A binder to this site on the 13 kDa ribonucleoprotein-associated protein faces a mixed chemical problem: exposed leucines, isoleucines and a phenylalanine lie among charged side chains. Covering nonpolar surface generally pays, while burying a charge without a partner is costly.

The target sequence: MSAPNPKAFPLADAALTQQILDVVQQAANLRQLKKGANEATKTLNRGISEFIIMAADCEPIEILLHLPLLCEDKNVPYVFVPSRVALGRACGVSRPVIAASITTNDASAIKTQIYAVKDKIETLLI

The starting binder, a nanobody: QVQLQESGGGLVQAGGSLRLSCTVSGRTSSDFLMGWFRQAAGKGREFVAAMDWSSGSAYHTDSVKGRFTISKDSAKNTMYLQMNSLKPEDTAVYYCAHRSLRLDGGRLVAVHNWGQGTQVTVSS

A model of the two together, with the target as the first chain:
Amino acid sequence: MSAPNPKAFPLADAALTQQILDVVQQAANLRQLKKGANEATKTLNRGISEFIIMAADCEPIEILLHLPLLCEDKNVPYVFVPSRVALGRACGVSRPVIAASITTNDASAIKTQIYAVKDKIETLLI
Amino acid sequence: QVQLQESGGGLVQAGGSLRLSCTVSGRTSSDFLMGWFRQAAGKGREFVAAMDWSSGSAYHTDSVKGRFTISKDSAKNTMYLQMNSLKPEDTAVYYCAHRSLRLDGGRLVAVHNWGQGTQVTVSS
Repeated sequence: MSAPNPKAFPLADAALTQQILDVVQQAANLRQLKKGANEATKTLNRGISEFIIMAADCEPIEILLHLPLLCEDKNVPYVFVPSRVALGRACGVSRPVIAASITTNDASAIKTQIYAVKDKIETLLI
Repeated sequence: QVQLQESGGGLVQAGGSLRLSCTVSGRTSSDFLMGWFRQAAGKGREFVAAMDWSSGSAYHTDSVKGRFTISKDSAKNTMYLQMNSLKPEDTAVYYCAHRSLRLDGGRLVAVHNWGQGTQVTVSS
């Protein structure tokens, strides 16, 4: 990991990254998570995404860049975390994950934690 | 300021082909993303395809994958959407989008520009 890729904007700091990964893990346990760039895209088109997580060490990173555009159009918060391996682990899989979507559930047991993360991500965005 | 002009829309029969163009003018960095969205009557705007300008890396939404191809001609500052095997459900106004990051007061912000749209109508 050298200098951050400027295309991976916005990048979460270490504290926010840990908070994001904790919410991702809980969302996976509650079946409120979709993994992969294609699945994330589908949740955005269907209007069921709370926020999108991407990995800044995705190579090439350009395969993710339609997601910021789509999130901006749908007014959905999005953020990069440094490691696709760490994101994969939080998603509960043994492979790297380059993108994930936290899906909407009005009755979710983790709604407060999702909202807290969304608020923090929004401070990183315009 | 970036300005976008779409062209190439029209009426085509199902199974036919059409190529949309979007010409980019004005000041932009070399590092931006271009995209196509569409909006059918009475529906929300739907993502179709996007391409990172510098790398040429492209993404197509599942409903158009294999039928539509986004491409560019850097010398003409023009993006294209080749639409093959058109279906009546592809009928919509198609919009070109440009997204870049800009420093504004020391902060990075995303800047979006949209074209006026071009109508595509696919008859059965």

Numbering is sequential along each chain and follows no antibody scheme. All structures and binding outcomes here are predictions, with no measurements behind them. Each step modifies the working design, the best nanobody so far.

Problem 1. In the binder, CDR1 Leu33 rests against target Leu65 and Leu69, while CDR2 Ser57 only grazes target Glu62 and Ile63. What do L33M and S57F do together?

Solution. The pair is predicted to boost binding and enters the working design. Met33 touches only target Leu65, and Phe57 lies against target Glu62 and Ile63. The ring's added coverage may explain the gain, but the substitutions are not tested separately.

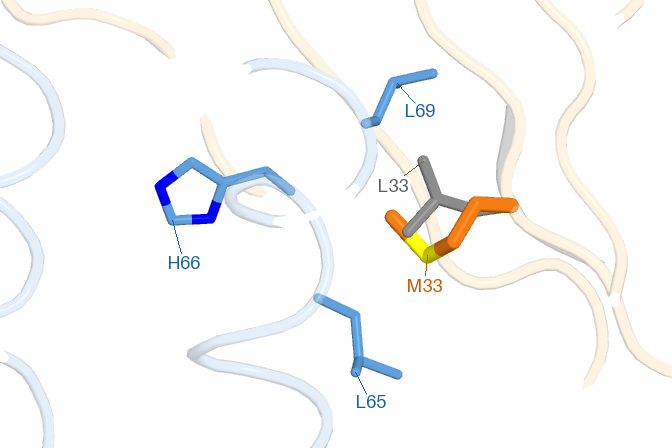
L33M near target Leu65, His66 and Leu69, with the old side chain gray, the new one orange and target residues blue. Each close-up shows one of several predicted models, with close polar atoms joined by dashes; the text counts only contacts that most of the models share.

Problem 2. Ala50 in CDR2 sits against target His66. How does A50I fare?

Solution. It is expected to hurt, so alanine stays. Ile50 still meets His66, but binder Asp31 loses its salt bridge to target Lys7, and two framework phenylalanines lose contacts. Although other contacts form, the extra bulk probably shifts the nanobody's seating.

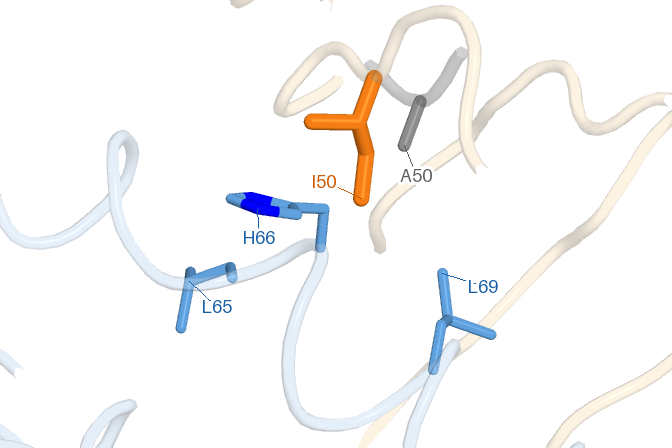
A50I beside target Leu65, His66 and Leu69.

Problem 3. CDR3 His112 touches target Leu69 and Glu72, hydrogen bonding to the latter. What follows from H112M?

Solution. The calculation favors it, and it is kept. Met112 touches both residues without the hydrogen bond, and binder Arg99 loses its salt bridge to target Glu72. A flexible nonpolar chain may better suit the leucine and the glutamate's carbon stem.

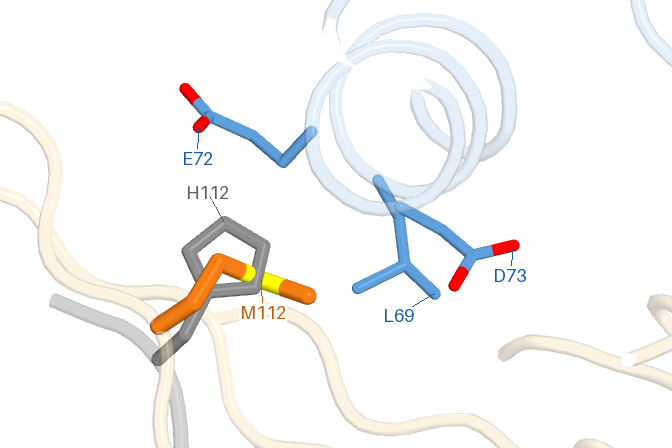
H112M with target Leu69, Glu72 and Asp73.

Problem 4. Binder Phe57 covers target Glu62 and Ile63. Does F57W change anything?

Solution. Predicted binding is about the same, and phenylalanine remains. Trp57 also reaches target Pro60, but the smaller ring apparently covers the useful surface already.

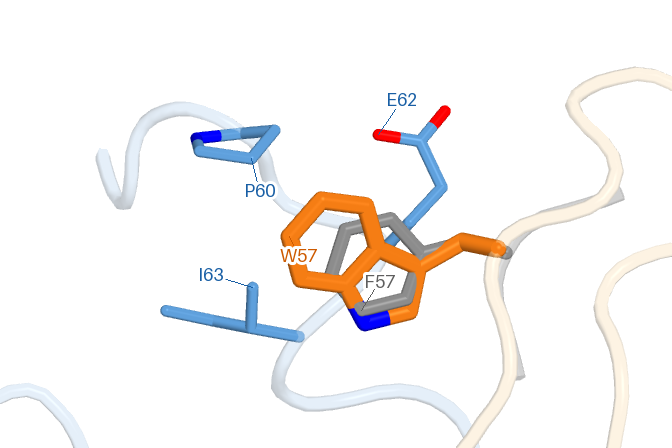
F57W near target Pro60, Glu62 and Ile63.

Problem 5. CDR2 Tyr59 hydrogen bonds to target Asn38 and touches target Thr41 and His66; CDR3 Leu108 leans on target Phe9. What comes of Y59P with L108I?

Solution. This variant is predicted to bind more weakly and is dropped. Pro59 retains only the His66 contact, while Ile108 still meets Phe9. Losing the tyrosine is the likelier cause, though this step cannot establish that.

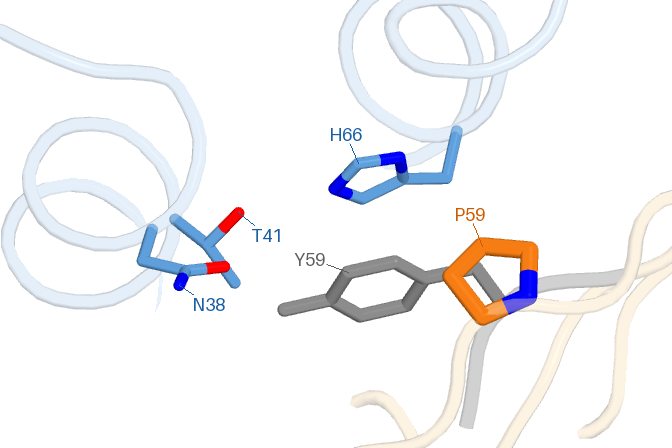
Y59P beside target Asn38, Thr41 and His66.

Problem 6. Binder Leu108 contacts target Phe9. What is the effect of L108R alone?

Solution. The calculation is essentially indifferent, so leucine stays. Arg108 keeps that contact and hydrogen bonds to the backbone of target Pro6, a gain perhaps offset by the cost of ordering a long side chain.

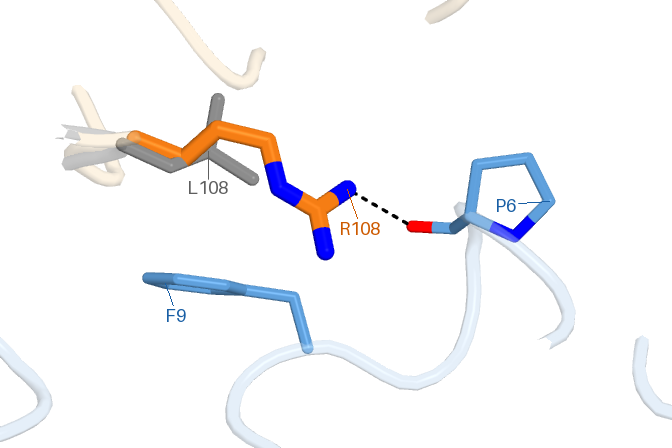
L108R with target Pro6 and Phe9.

Problem 7. Binder Met33 touches target Leu65, and CDR3 Ala110 skims target Phe9, Glu72 and Tyr78. How do M33L and A110P perform?

Solution. Together they are expected to help, and both carry forward. The restored Leu33 keeps its Leu65 contact, while Pro110 nestles against target Phe9, Glu72 and Leu125. Binder Tyr59 loses touch with target Asn38 and Thr41. Proline may fill space and stiffen the loop, although its share of the gain is not isolated.

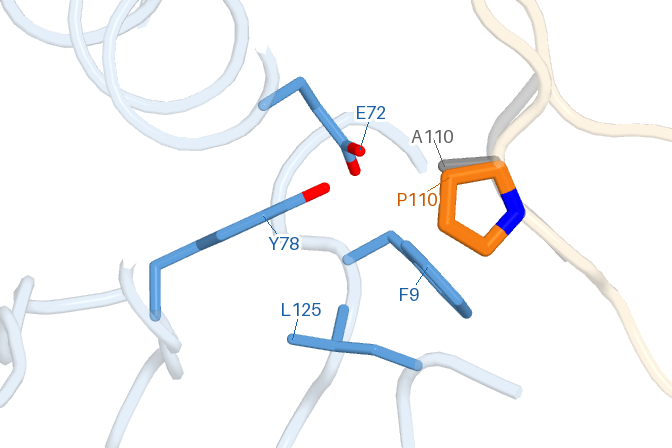
A110P among target Phe9, Glu72, Tyr78 and Leu125.

Problem 8. In CDR2, Ser54 hydrogen bonds to target Lys7, and Tyr59 lies against target His66. What happens with S54G and Y59V?

Solution. They are predicted to diminish binding, and neither is kept. Val59 still touches His66, but Gly54 makes no lasting contact, and binder Ser55 leaves target Glu62. The missing hydroxyl at 54, the missing ring at 59, or both could be responsible.

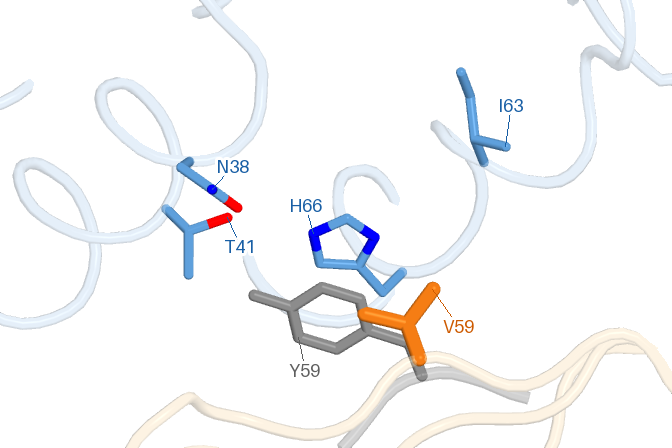
Y59V near target Asn38, Thr41, Ile63 and His66.

Problem 9. CDR2 Asp52 forms a salt bridge with target Lys7 and touches target Leu65 and the like-charged Glu62. How does D52T turn out?

Solution. It is strongly disfavored by the calculation, so aspartate stays. Thr52 still touches Glu62 and Leu65, but target Lys7 loses both the salt bridge and its hydrogen bond with binder Ser54. That network seems to outweigh any repulsion between the acids.

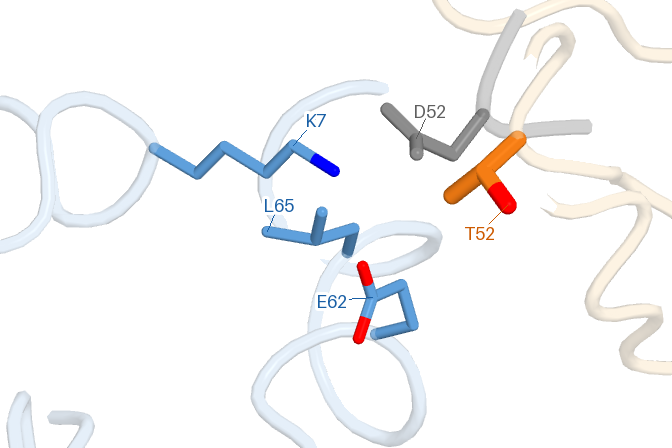
D52T with target Lys7, Glu62 and Leu65.

Problem 10. Binder Tyr59 contacts target His66, and CDR3 Arg99 hydrogen bonds to target Tyr78. What results from Y59Q with R99I?

Solution. The variant is predicted to bind much more weakly and is set aside. Gln59 hydrogen bonds to target His66 and the Ile63 backbone. Ile99 trades the Tyr78 bond for contact with target Leu69 and Glu72, and binder Arg107 loses its bond to the backbone of target Ile126. The new contacts apparently cannot replace the old, though neither substitution can be singled out.

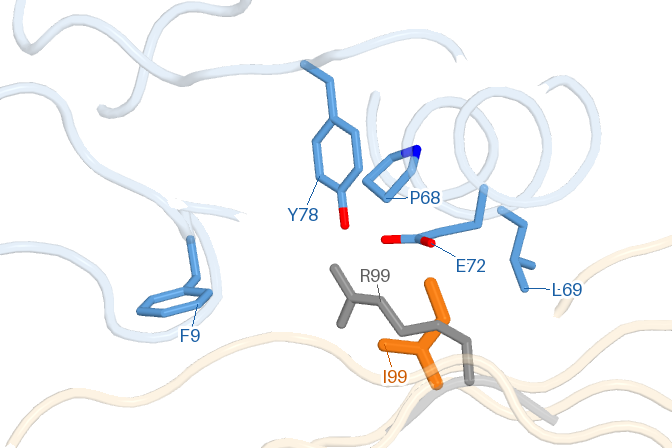
R99I among target Phe9, Pro68, Leu69, Glu72 and Tyr78.

Problem 11. Binder Asp52 pairs with target Lys7, and binder Tyr59 rests on target His66. What about D52Y with Y59R?

Solution. This combination is expected to hurt greatly and is discarded. Arg59 hydrogen bonds to target Asn38, His66 and the Ile63 backbone. Tyr52 touches target Lys7 without pairing its charge, and binder Ser54 again loses its bond. As with D52T, the broken salt bridge is a plausible cause, though Arg59 may contribute.

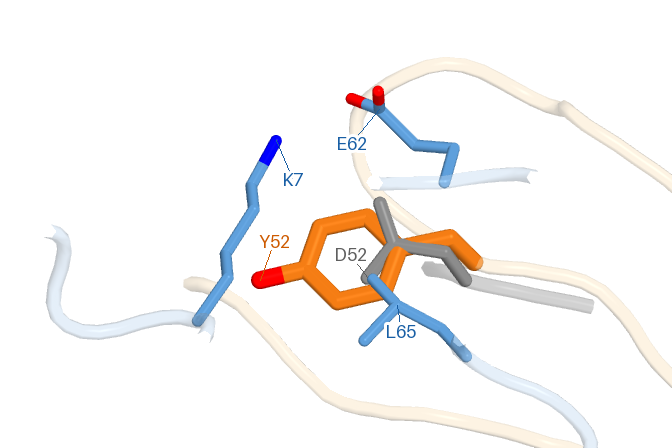
D52Y beside target Lys7, Glu62 and Leu65.

Problem 12. Binder Leu33 meets target Leu65, and binder Phe57 meets target Glu62 and Ile63. Where do L33V and F57I lead?

Solution. Predicted binding hardly moves, and the working design stands. Val33 adds contact with target Leu69, and Ile57 with target Pro60. Unless the two effects cancel, position 57 seems to need nonpolar bulk more than aromaticity.

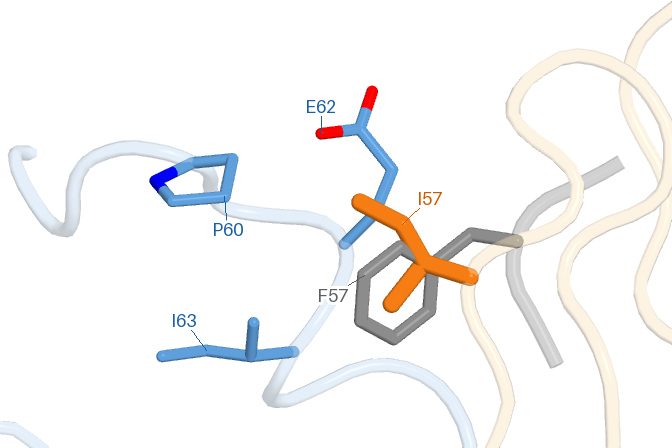
F57I near target Pro60, Glu62 and Ile63.

Problem 13. The only steady partner of binder Tyr59 is target His66. What does Y59G do?

Solution. The calculation disfavors it, and tyrosine is retained. Gly59 has no stable contact with the target. This lone substitution suggests that covering His66 matters, although glycine may also loosen the backbone.

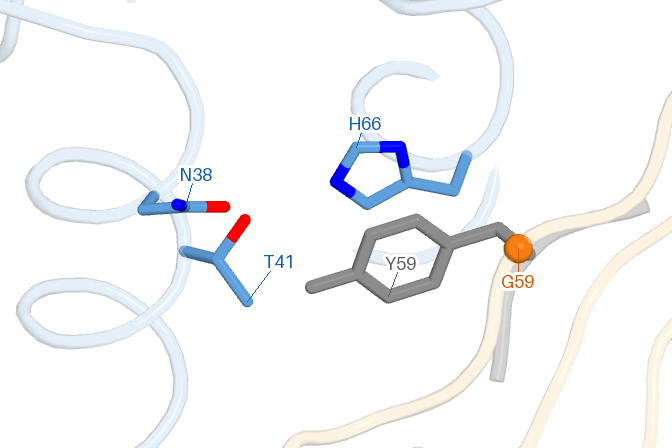
Y59G with target Asn38, Thr41 and His66.

Problem 14. CDR2 Ser55 touches target Glu62, and CDR3 Leu101 touches target Phe9. How do S55D and L101M fare?

Solution. They are predicted to diminish binding sharply, and both are dropped. Met101 keeps the Phe9 contact, but Asp55 puts a negative charge beside Glu62, and binder Ser54 loses its bond to target Lys7. Repulsion is the likely explanation, though methionine's effect is not separated.

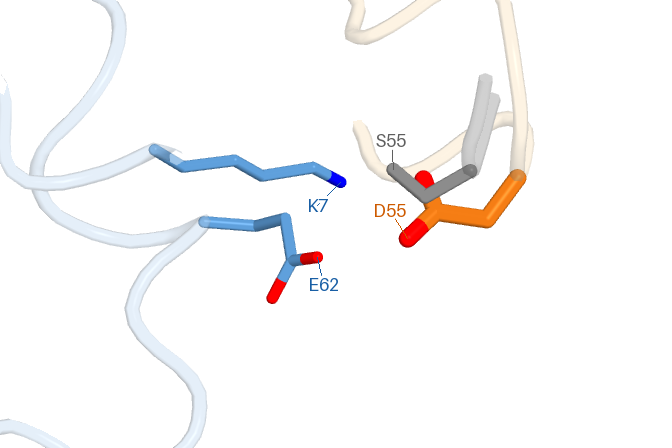
S55D beside target Lys7 and Glu62.

Problem 15. Binder Phe57 spans target Glu62 and Ile63. What is expected of F57P?

Solution. It is expected to hurt, so phenylalanine stays. Pro57 reaches only Glu62. Binder Ser55 gains hydrogen bonds to target Lys7 and Glu62, but these probably cannot repay uncovering Ile63 or constraining the loop.

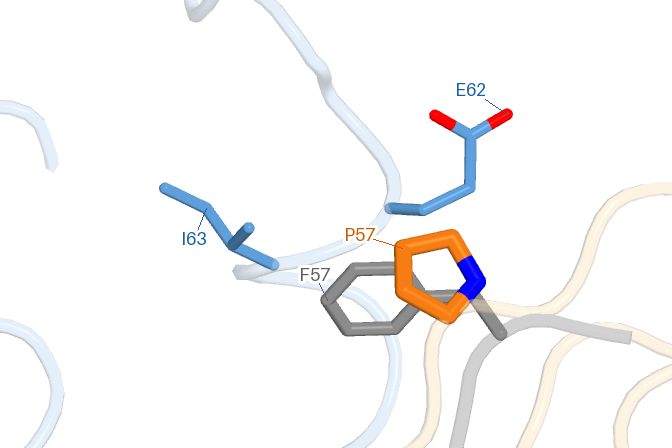
F57P near target Glu62 and Ile63.

Problem 16. Binder Leu33 sits against target Leu65. How does L33F compare?

Solution. The variant is predicted to bind more weakly, and leucine remains. Phe33 touches target Leu65, His66 and Leu69, while binder Asp52 loses its contact with target Leu65. The contacts do not clearly explain the result; crowding is one possibility.

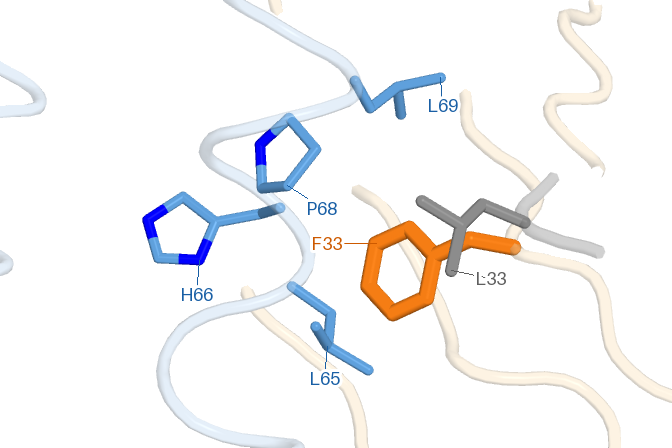
L33F among target Leu65, His66, Pro68 and Leu69.

The best design overall is the working design from step 7. It differs from the start by S57F, A110P and H112M, and it is predicted to bind far more tightly, with a confidently modelled interface.

Its sequence: QVQLQESGGGLVQAGGSLRLSCTVSGRTSSDFLMGWFRQAAGKGREFVAAMDWSSGFAYHTDSVKGRFTISKDSAKNTMYLQMNSLKPEDTAVYYCAHRSLRLDGGRLVPVMNWGQGTQVTVSS

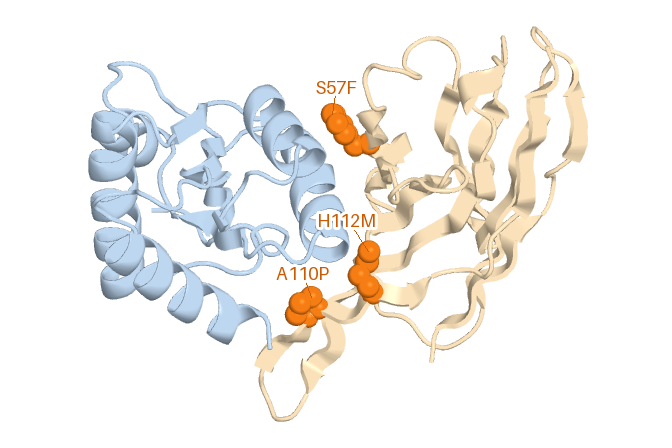
The final complex, with the target pale blue, the binder pale orange and the side chains changed from the start as orange spheres.

The predictions favor a binder that pairs target Lys7 with an acidic Asp52, supported by Ser54, and places a small neutral residue at 55 beside target Glu62. They also favor nonpolar coverage: a sizeable side chain at 57 over target Ile63, tyrosine at 59 on target His66, and methionine at 112 against target Leu69 and Glu72. In the favored design, binder Leu101, Leu108 and Pro110 surround target Phe9, and binder Arg99 bonds to target Tyr78. Framework Phe37, Arg45 and Phe47, never varied here, line the target helix from His66 to Lys74.

The calculations argue against removing Asp52, enlarging Ala50 to isoleucine or Leu33 to phenylalanine, putting proline at 57 or replacing Tyr59. A second acid at 55 is probably best avoided too. Extra contacts alone do not ensure tighter predicted binding, especially when they displace existing ones.